# Nanobody variants against RecQ-mediated genome instability protein 2

The surface covered on the target, RecQ-mediated genome instability protein 2, was a helical stretch near the C-terminus and the loop after it, together with a neighbouring patch of strand and N-terminal loop. The binder was a 119-residue nanobody.

Target sequence: MAVNPIKYLSKDLIDKPIPLDVWLQGTIEEVVGNNILIISDNFGKVKITKLESADGVVDTKSTYCCIIGVAVNTKGLPEVQATKFIDLSMQPQMKMSWETEVQEAQLLLQGKILPTIK

Starting nanobody: QVQLQESGGGLVQPGGSLRLSCAASGFTFSLHSMYWVRQAPEKGLEWVSTIMHIIGSLYYKDSVKGRFTVSRDNAKNTLYLQMNSLKPEDAAQYYCARLDLRLQSFTYRGQGTQVTVSS

Co-folded model of the target and the binder:
Amino acid sequence: MAVNPIKYLSKDLIDKPIPLDVWLQGTIEEVVGNNILIISDNFGKVKITKLESADGVVDTKSTYCCIIGVAVNTKGLPEVQATKFIDLSMQPQMKMSWETEVQEAQLLLQGKILPTIK
Amino acid sequence: QVQLQESGGGLVQPGGSLRLSCAASGFTFSLHSMYWVRQAPEKGLEWVSTIMHIIGSLYYKDSVKGRFTVSRDNAKNTLYLQMNSLKPEDAAQYYCARLDLRLQSFTYRGQGTQVTVSS
């Protein structure tokens, strides 16, 4: 169970230790069968699997989404097994702000935002 | 122009509780991650808590986890910090803020609200 999944851009997944609880957003590029998506951001693609077991429903008209899940491959084309799918097709401002949101979250996790000095 | 105004500080005994509020205006509040930071006398600015604008992203400094809860009401343009089990080391001027990511600084913050913890 992912308690606090970490927000990543596709490029940030490369070579990360697995399993890794992740929070992603991406454009839906391809739907393969009933259980696999290929999503993209500005930096690469991610294969999403196990959608049949995830919370949420992929609509044939869905164009943009949030995926919460577990990264199980971080070499080459990363693979994330979904625990939750959220359709964001009607919320374009969330797409526009995602890169900034990830950058802020990563700085917080790395202790980069306001060390105790200044 | 961006305006942030903190309120709800005061004097409490150790173990007490306070709820801070921050009224925001001059920007689209719902599209910005919001931060609580604090400053004790003669110390630097210390990060306390963050609530991101995308659902479910709450972050806390380790020393306040389990005692402090950050929340927001986007309809009221208001940020909150519920502080329970207050300790003397929590005494500080508390600010709500936005991060300027390129400067890695809290360019926009209010005047703050004072939290004093004493017997």

All structures and outcomes were computed predictions, and none was checked by experiment. Numbering is sequential along each chain and follows no antibody scheme. Each trial was compared with the baseline, the best design up to that point, and its mutations were carried forward only where stated.

## Trial 1: S57W

Binder Ser57 lay in CDR2, the second binding loop. Its contacts were unknown, because the starting design could not be placed reliably on the target. When S57W was introduced, the predicted complex was weaker. The variant could not be placed either, leaving no structural explanation.

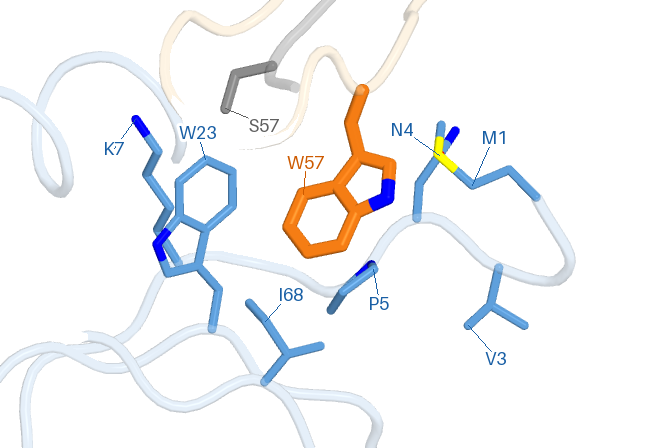
S57W, with the old side chain in gray, the new one in orange and target residues, including Pro5, Lys7 and Trp23, in blue. Each close-up shows one of several predicted models, with close polar atoms joined by dashes; the discussion ignores those that don't recur across predictions.

## Trial 2: L31Y + Y59D

Two binder residues without assignable contacts were changed: Leu31 in CDR1 to a larger tyrosine, and Tyr59 in CDR2 to an acidic aspartate. The predicted outcome for binding was a decline. The pose stayed uncertain, and the two effects could not be separated.

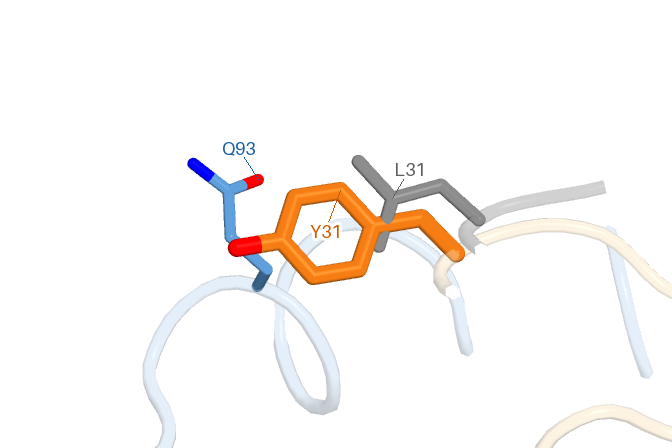
L31Y, shown with target Gln93.

## Trial 3: Y59L

Binder Tyr59, its partners still unknown, was changed alone to leucine. Binding was predicted to weaken relative to the baseline. Losing the ring or its hydroxyl may have mattered, but there was no dependable pose to show how.

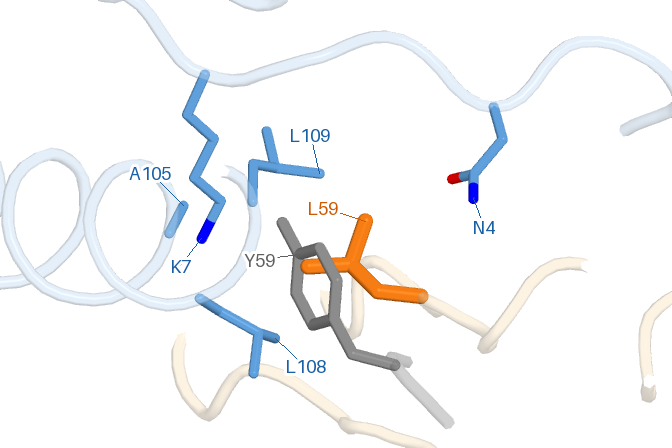
Y59L, with target residues including Lys7, Ala105 and Leu108.

## Trial 4: I55T + Q104R

Binder Ile55 in CDR2 became a smaller, polar threonine, and Gln104 in CDR3 became arginine. Neither old residue had known contacts. The variant was a keeper, predicted to bind better, and became the baseline.

A defined pose now appeared. Thr55 hydrogen-bonded to target Lys7 and Glu101, rested against both and against Trp23, and also bonded to Glu101 through its backbone. Arg104 lay against target Leu107 and paired backbone to backbone with Leu114. Either mutation, or both, could have settled the complex.

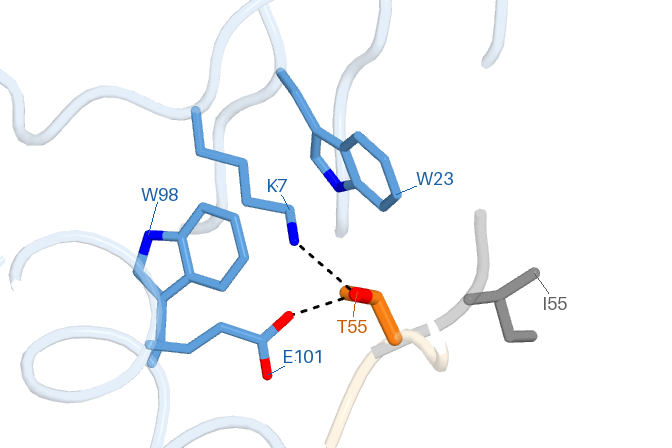
I55T, with target Lys7, Trp23, Trp98 and Glu101.

## Trial 5: S105H

Binder Ser105 in CDR3 touched target Thr116. Placed in the baseline, S105H left predicted binding about where it was and was not retained. Histidine kept the Thr116 contact and reached target Lys118, which suggested that extra contact with the chain's end was worth little.

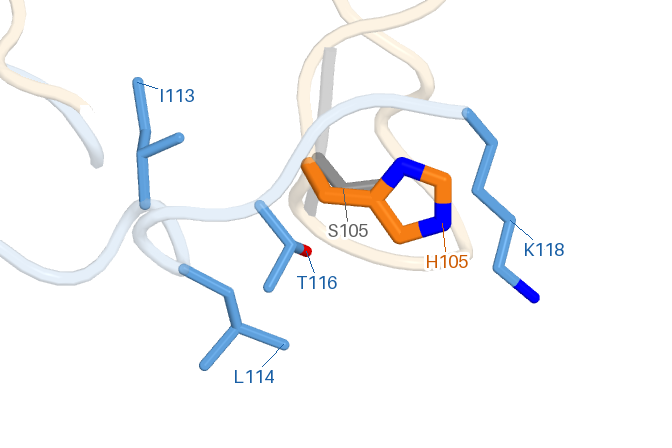
S105H, with target Ile113, Leu114, Thr116 and Lys118.

## Trial 6: T55V

Binder Thr55 hydrogen-bonded to target Lys7 and Glu101 beside Trp23. With T55V, the binder was predicted to rank far below the baseline, and it lost its defined pose. Valine has nearly the shape of threonine but carries a methyl in place of the hydroxyl, so that hydroxyl's hydrogen bonds probably anchored CDR2.

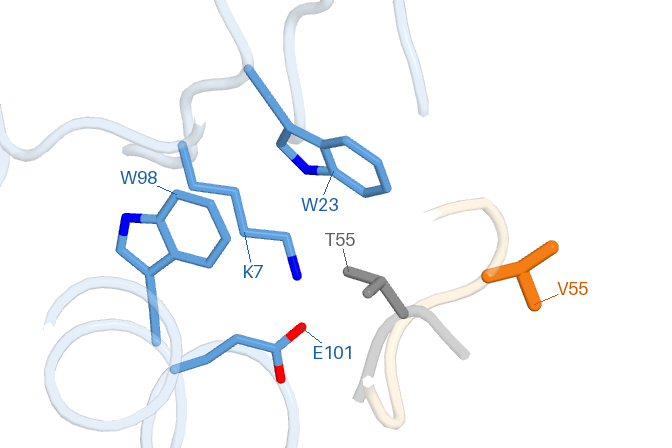
T55V, with target Lys7, Trp23, Trp98 and Glu101.

## Trial 7: S33D + I54M

Binder Ser33 in CDR1 grazed target Glu104. Ile54 in CDR2 rested on target Met94, Ser97 and Glu101, with a backbone hydrogen bond to the last. When S33D + I54M was introduced, the modelled complex was far weaker, and no reliable pose remained. Repulsion between Asp33 and target Glu104 was a plausible cause, although the methionine could also have contributed.

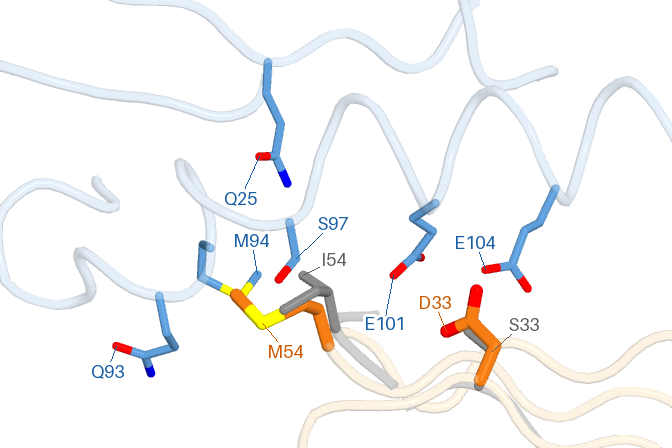
S33D + I54M laid onto the earlier design's pose, with target residues including Met94, Ser97, Glu101 and Glu104.

## Trial 8: M52E

Binder Met52 in CDR2, which lay across target Glu101, Glu104 and Ala105, was changed to glutamate. The result was a steep decline in predicted binding, and the binder could no longer be placed with confidence. Methionine can lie against the carbon stems of glutamates without a charge penalty, whereas a third carboxylate was probably repelled.

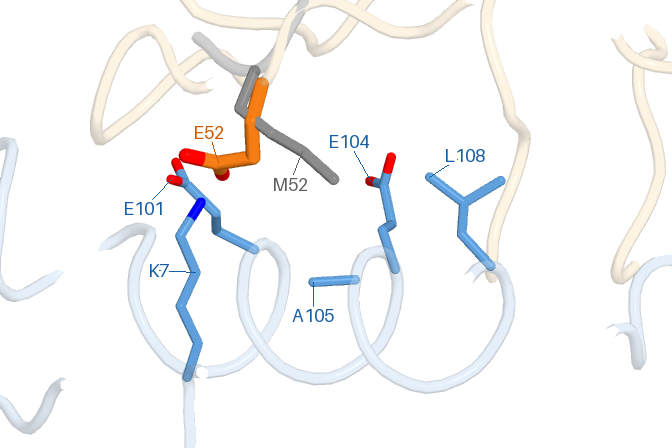
M52E laid onto the earlier design's pose, with target residues including Glu101, Glu104 and Ala105.

## Trial 9: Y35F

Y35F removed the hydroxyl from binder Tyr35 in CDR1, a residue that hydrogen-bonded to target Glu104 and touched Leu108. Predicted binding was essentially unchanged, and the baseline kept tyrosine. Phe35 still met target Leu108, while binder Ser33 picked up a hydrogen bond to Glu104, perhaps making up for the one lost.

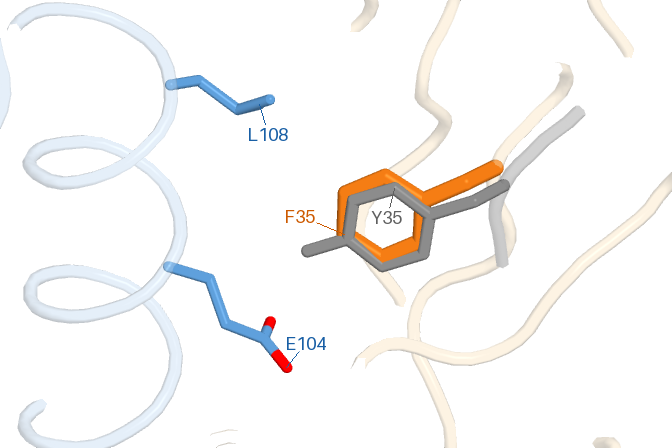
Y35F, with target Glu104 and Leu108.

## Trial 10: H53A

Binder His53 in CDR2 leaned on target Ser97. The H53A variant was predicted to bind better and was kept as the new baseline.

Ala53 only brushed target Glu101, but other contacts shifted. Binder Ile54 traded packing against target Glu101 for Gln93, and binder Tyr59 reached target Ala105. Removing the ring may have let the loop sit more comfortably on the helix.

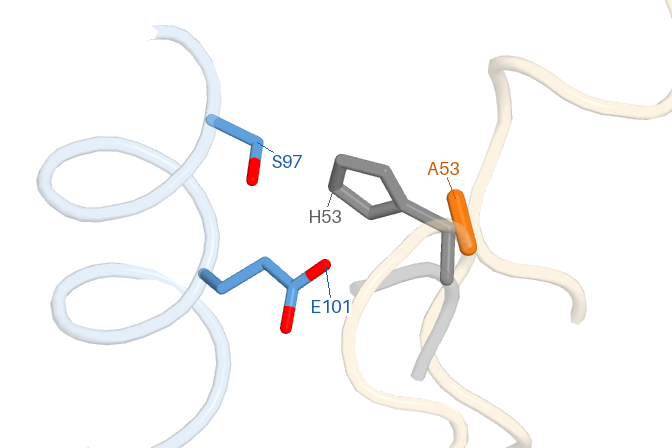
H53A, with target Ser97 and Glu101.

## Trial 11: L101H

Binder Leu101 in CDR3 covered target Thr100, Gln103 and Glu104. In the baseline, L101H shifted predicted binding sharply for the worse. Histidine still touched Thr100 and Glu104 and added a hydrogen bond to the latter, but lost Gln103. The new bond probably did not repay the cost of burying a polar ring where leucine had fitted.

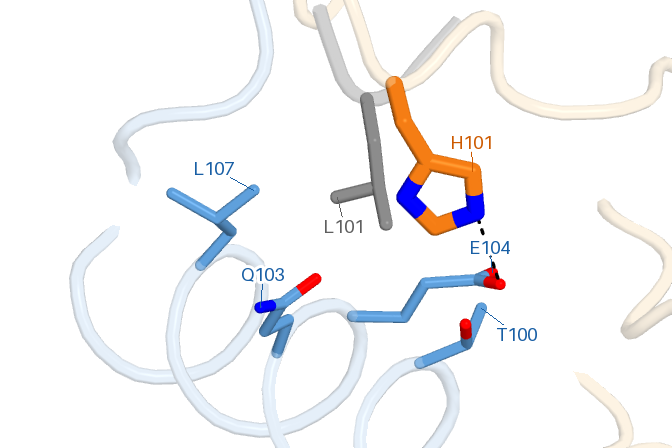
L101H, with target Thr100, Gln103, Glu104 and Leu107.

## Trial 12: L99Q + L101F

Binder Leu99 in CDR3 touched target Glu104 and Ile113, while binder Leu101 lay on the helix as before. With L99Q + L101F, the predicted rank fell below the baseline.

The pose changed, putting Gln99 against target Met94 and Phe101 against target Trp23. The leucines may have helped hold CDR3 in register, but neither mutation could be blamed alone.

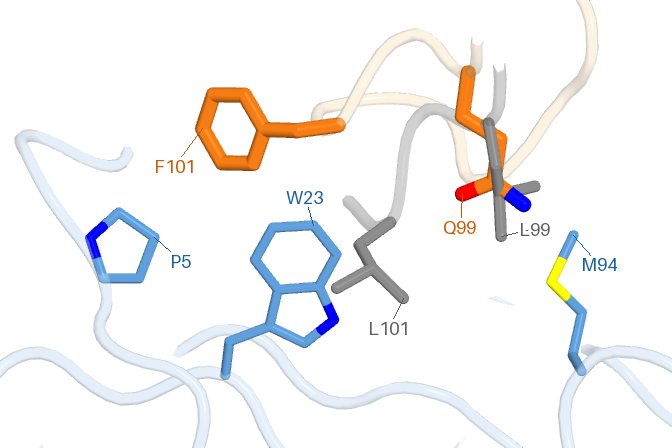
L99Q + L101F, with the old binder laid onto the new pose and target Pro5, Trp23 and Met94 drawn.

## Trial 13: F106L

Binder Phe106 in CDR3 sat against target Ile113. When F106L was introduced, the computed complex was weaker.

Leucine kept that contact and paired its backbone with target Leu114, and binder Ser33 and Tyr35 also gained contacts. However, binder Met52 and Leu101 came away from target Glu101 and Thr100, respectively, and Tyr59 lost its hydrogen bond to target Lys7. The larger ring may have supported the seating of the whole interface.

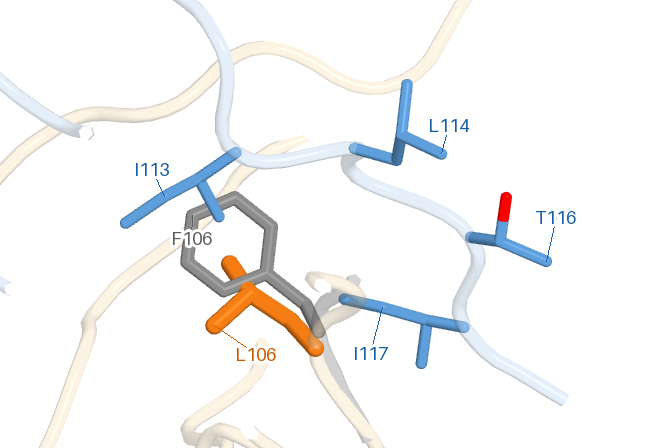
F106L, with target Ile113, Leu114, Thr116 and Ile117.

## Trial 14: L99I

Binder Leu99, in contact with target Glu104 and Ile113, was changed to its isomer isoleucine. The outcome was a decline in predicted binding. Ile99 kept both partners, but binder Leu101 lost its packing against target Thr100 and Gln103. Branching closer to the backbone probably displaced this nearby part of CDR3.

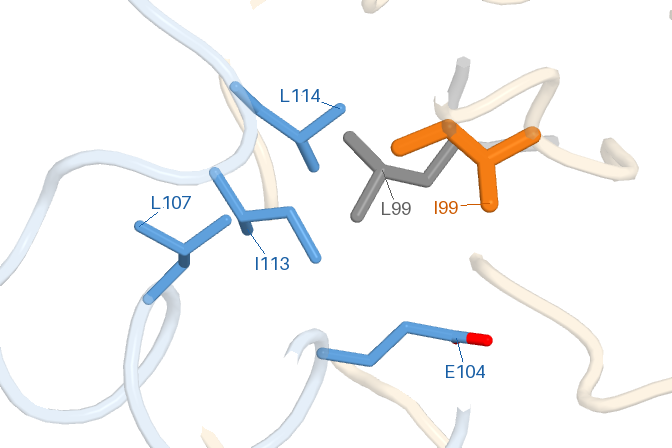
L99I, with target Glu104, Leu107, Ile113 and Leu114.

## Trial 15: I54G

I54G removed the side chain of binder Ile54, which touched target Gln93, Met94 and Ser97 while its backbone bonded to Glu101. Predicted binding improved greatly relative to the baseline, and the mutation was carried forward.

The Gly54 backbone hydrogen-bonded to both target Ser97 and Glu101. Binder Leu31 reached target Met96 and Thr55 reached target Trp98, although Tyr59 left target Ala105. Glycine's small size and conformational freedom probably let the loop draw closer to the helix.

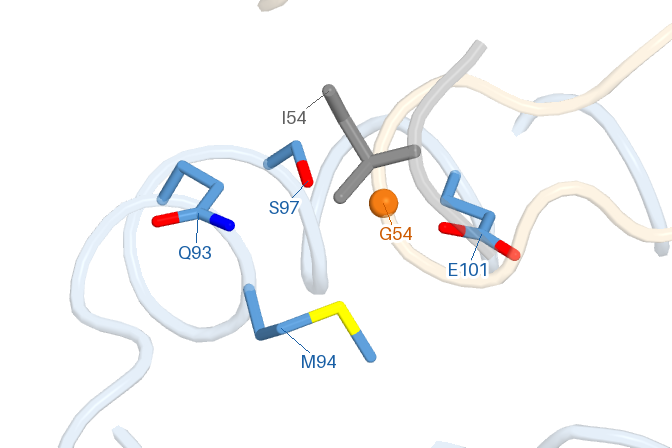
I54G, with target Gln93, Met94, Ser97 and Glu101.

## Trial 16: T55D

Binder Thr55 now lay against target Trp23 and Trp98 while hydrogen-bonding to Lys7 and Glu101. The T55D variant was predicted to bind worse and was dropped.

Asp55 formed a salt bridge with target Lys7 but brought its negative charge close to Glu101. The hydrogen bonds from binder Gly54 to Glu101 and from Tyr59 to Lys7 also disappeared. A neutral hydroxyl apparently served both charged partners, whereas a carboxylate suited only one.

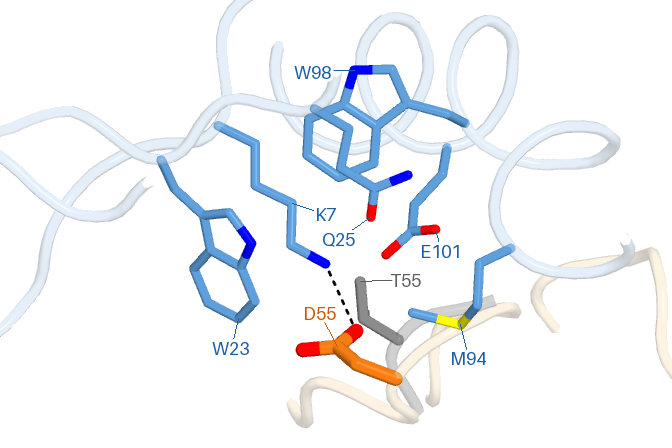
T55D, with target residues including Lys7, Trp23, Trp98 and Glu101.

## Trial 17: S33R + R104K

Binder Ser33 made only glancing contact with target Glu101 and Glu104, and binder Arg104 met target Leu107 and the Leu114 backbone. Placed in the baseline, S33R + R104K caused a large unfavorable shift in predicted binding, and the pose became uncertain. Arginine may have been too bulky at position 33 despite its complementary charge, but its effect was not separated from the lysine's.

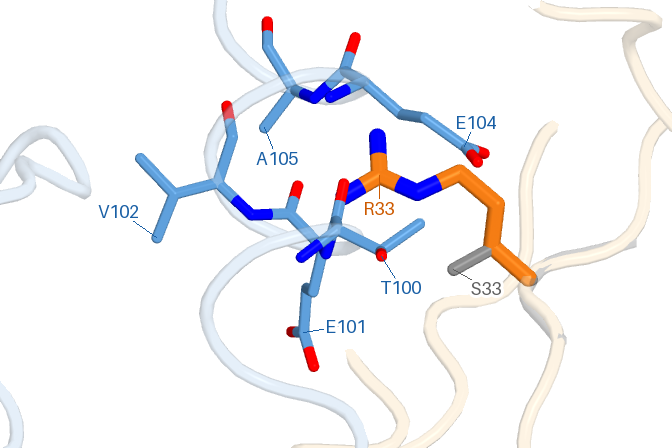
S33R laid onto the earlier design's pose, with target residues including Thr100, Glu101 and Glu104.

## Trial 18: A53S + S57D

Binder Ala53 lightly touched target Ser97 and Glu101, and Ser57 hydrogen-bonded to target Lys7. With A53S + S57D, the binder was expected to rank below the baseline.

Ser53 made the same faint contacts as alanine. Asp57 touched target Trp23 and formed a salt bridge with Lys7, which lost its hydrogen bond to binder Thr55. Competition for the lysine was a possible cause, though a cost from Ser53 could not be excluded.

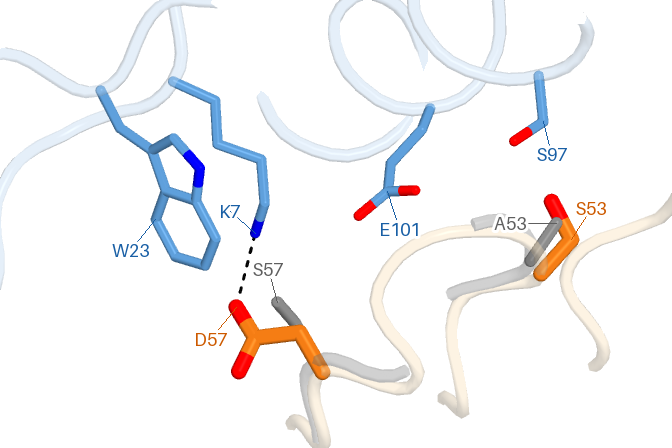
A53S + S57D, with target Lys7, Trp23, Ser97 and Glu101.

## Trial 19: L101I

Binder Leu101 spanned target Thr100, Gln103 and Glu104. When L101I was introduced, the predicted complex was about as tight, and leucine stayed. Isoleucine kept Thr100 and Glu104 but lost Gln103. Histidine had lost the same contact, so its penalty more likely came from polarity or shape.

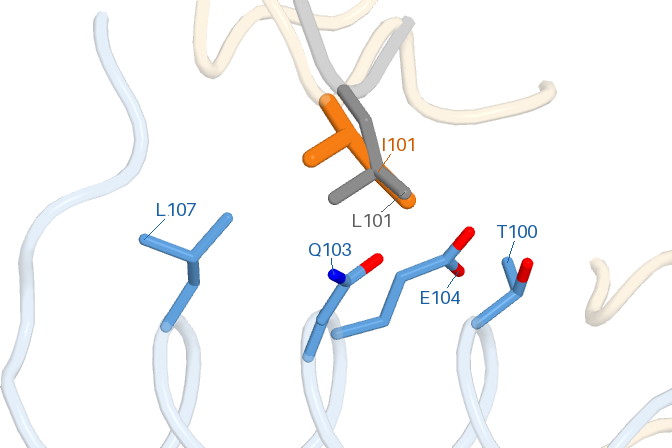
L101I, with target Thr100, Gln103, Glu104 and Leu107.

## H53A + I54G + I55T + Q104R

The best design of the series combined these four mutations. Its predicted binding was far better than that of the starting nanobody, and its interface was modelled with confidence.

Final sequence: QVQLQESGGGLVQPGGSLRLSCAASGFTFSLHSMYWVRQAPEKGLEWVSTIMAGTGSLYYKDSVKGRFTVSRDNAKNTLYLQMNSLKPEDAAQYYCARLDLRLRSFTYRGQGTQVTVSS

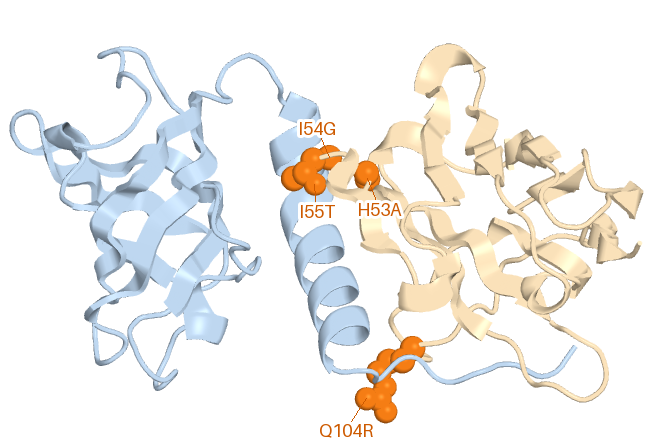
The final complex, with the target in pale blue, the binder in pale orange and the side chains that differ from the start as orange spheres.

## What the predictions favored on this target

Around target Lys7 and Glu101, the predictions favored a compact, uncharged CDR2. Binder Met52 lay along the helix, alanine at 53 and glycine at 54 appeared to give the backbone room, and threonine at 55 bridged the two charges. Binder Ser57 and Tyr59 supplied further hydrogen bonds to Lys7.

From target Thr100 to Leu114, they favored nonpolar side chains of particular shapes in CDR3: leucine at 99, leucine or isoleucine at 101, and phenylalanine at 106. Binder Arg104 paired with the target's backbone but was never varied alone. Target Leu108 was covered by binder Trp47, Thr50, Tyr59 and position 35, where tyrosine and phenylalanine served about equally.

The predictions argued against acidic residues near target Glu101 and Glu104, against losing the hydroxyl at binder position 55, and against histidine at binder position 101. Serine remained the safer choice at 33, although its charged replacements were tried only alongside other mutations. Neither variant that gained a salt bridge to target Lys7 improved predicted binding, so small, neutral hydrogen-bonding groups were the better-supported choice at 55 and 57.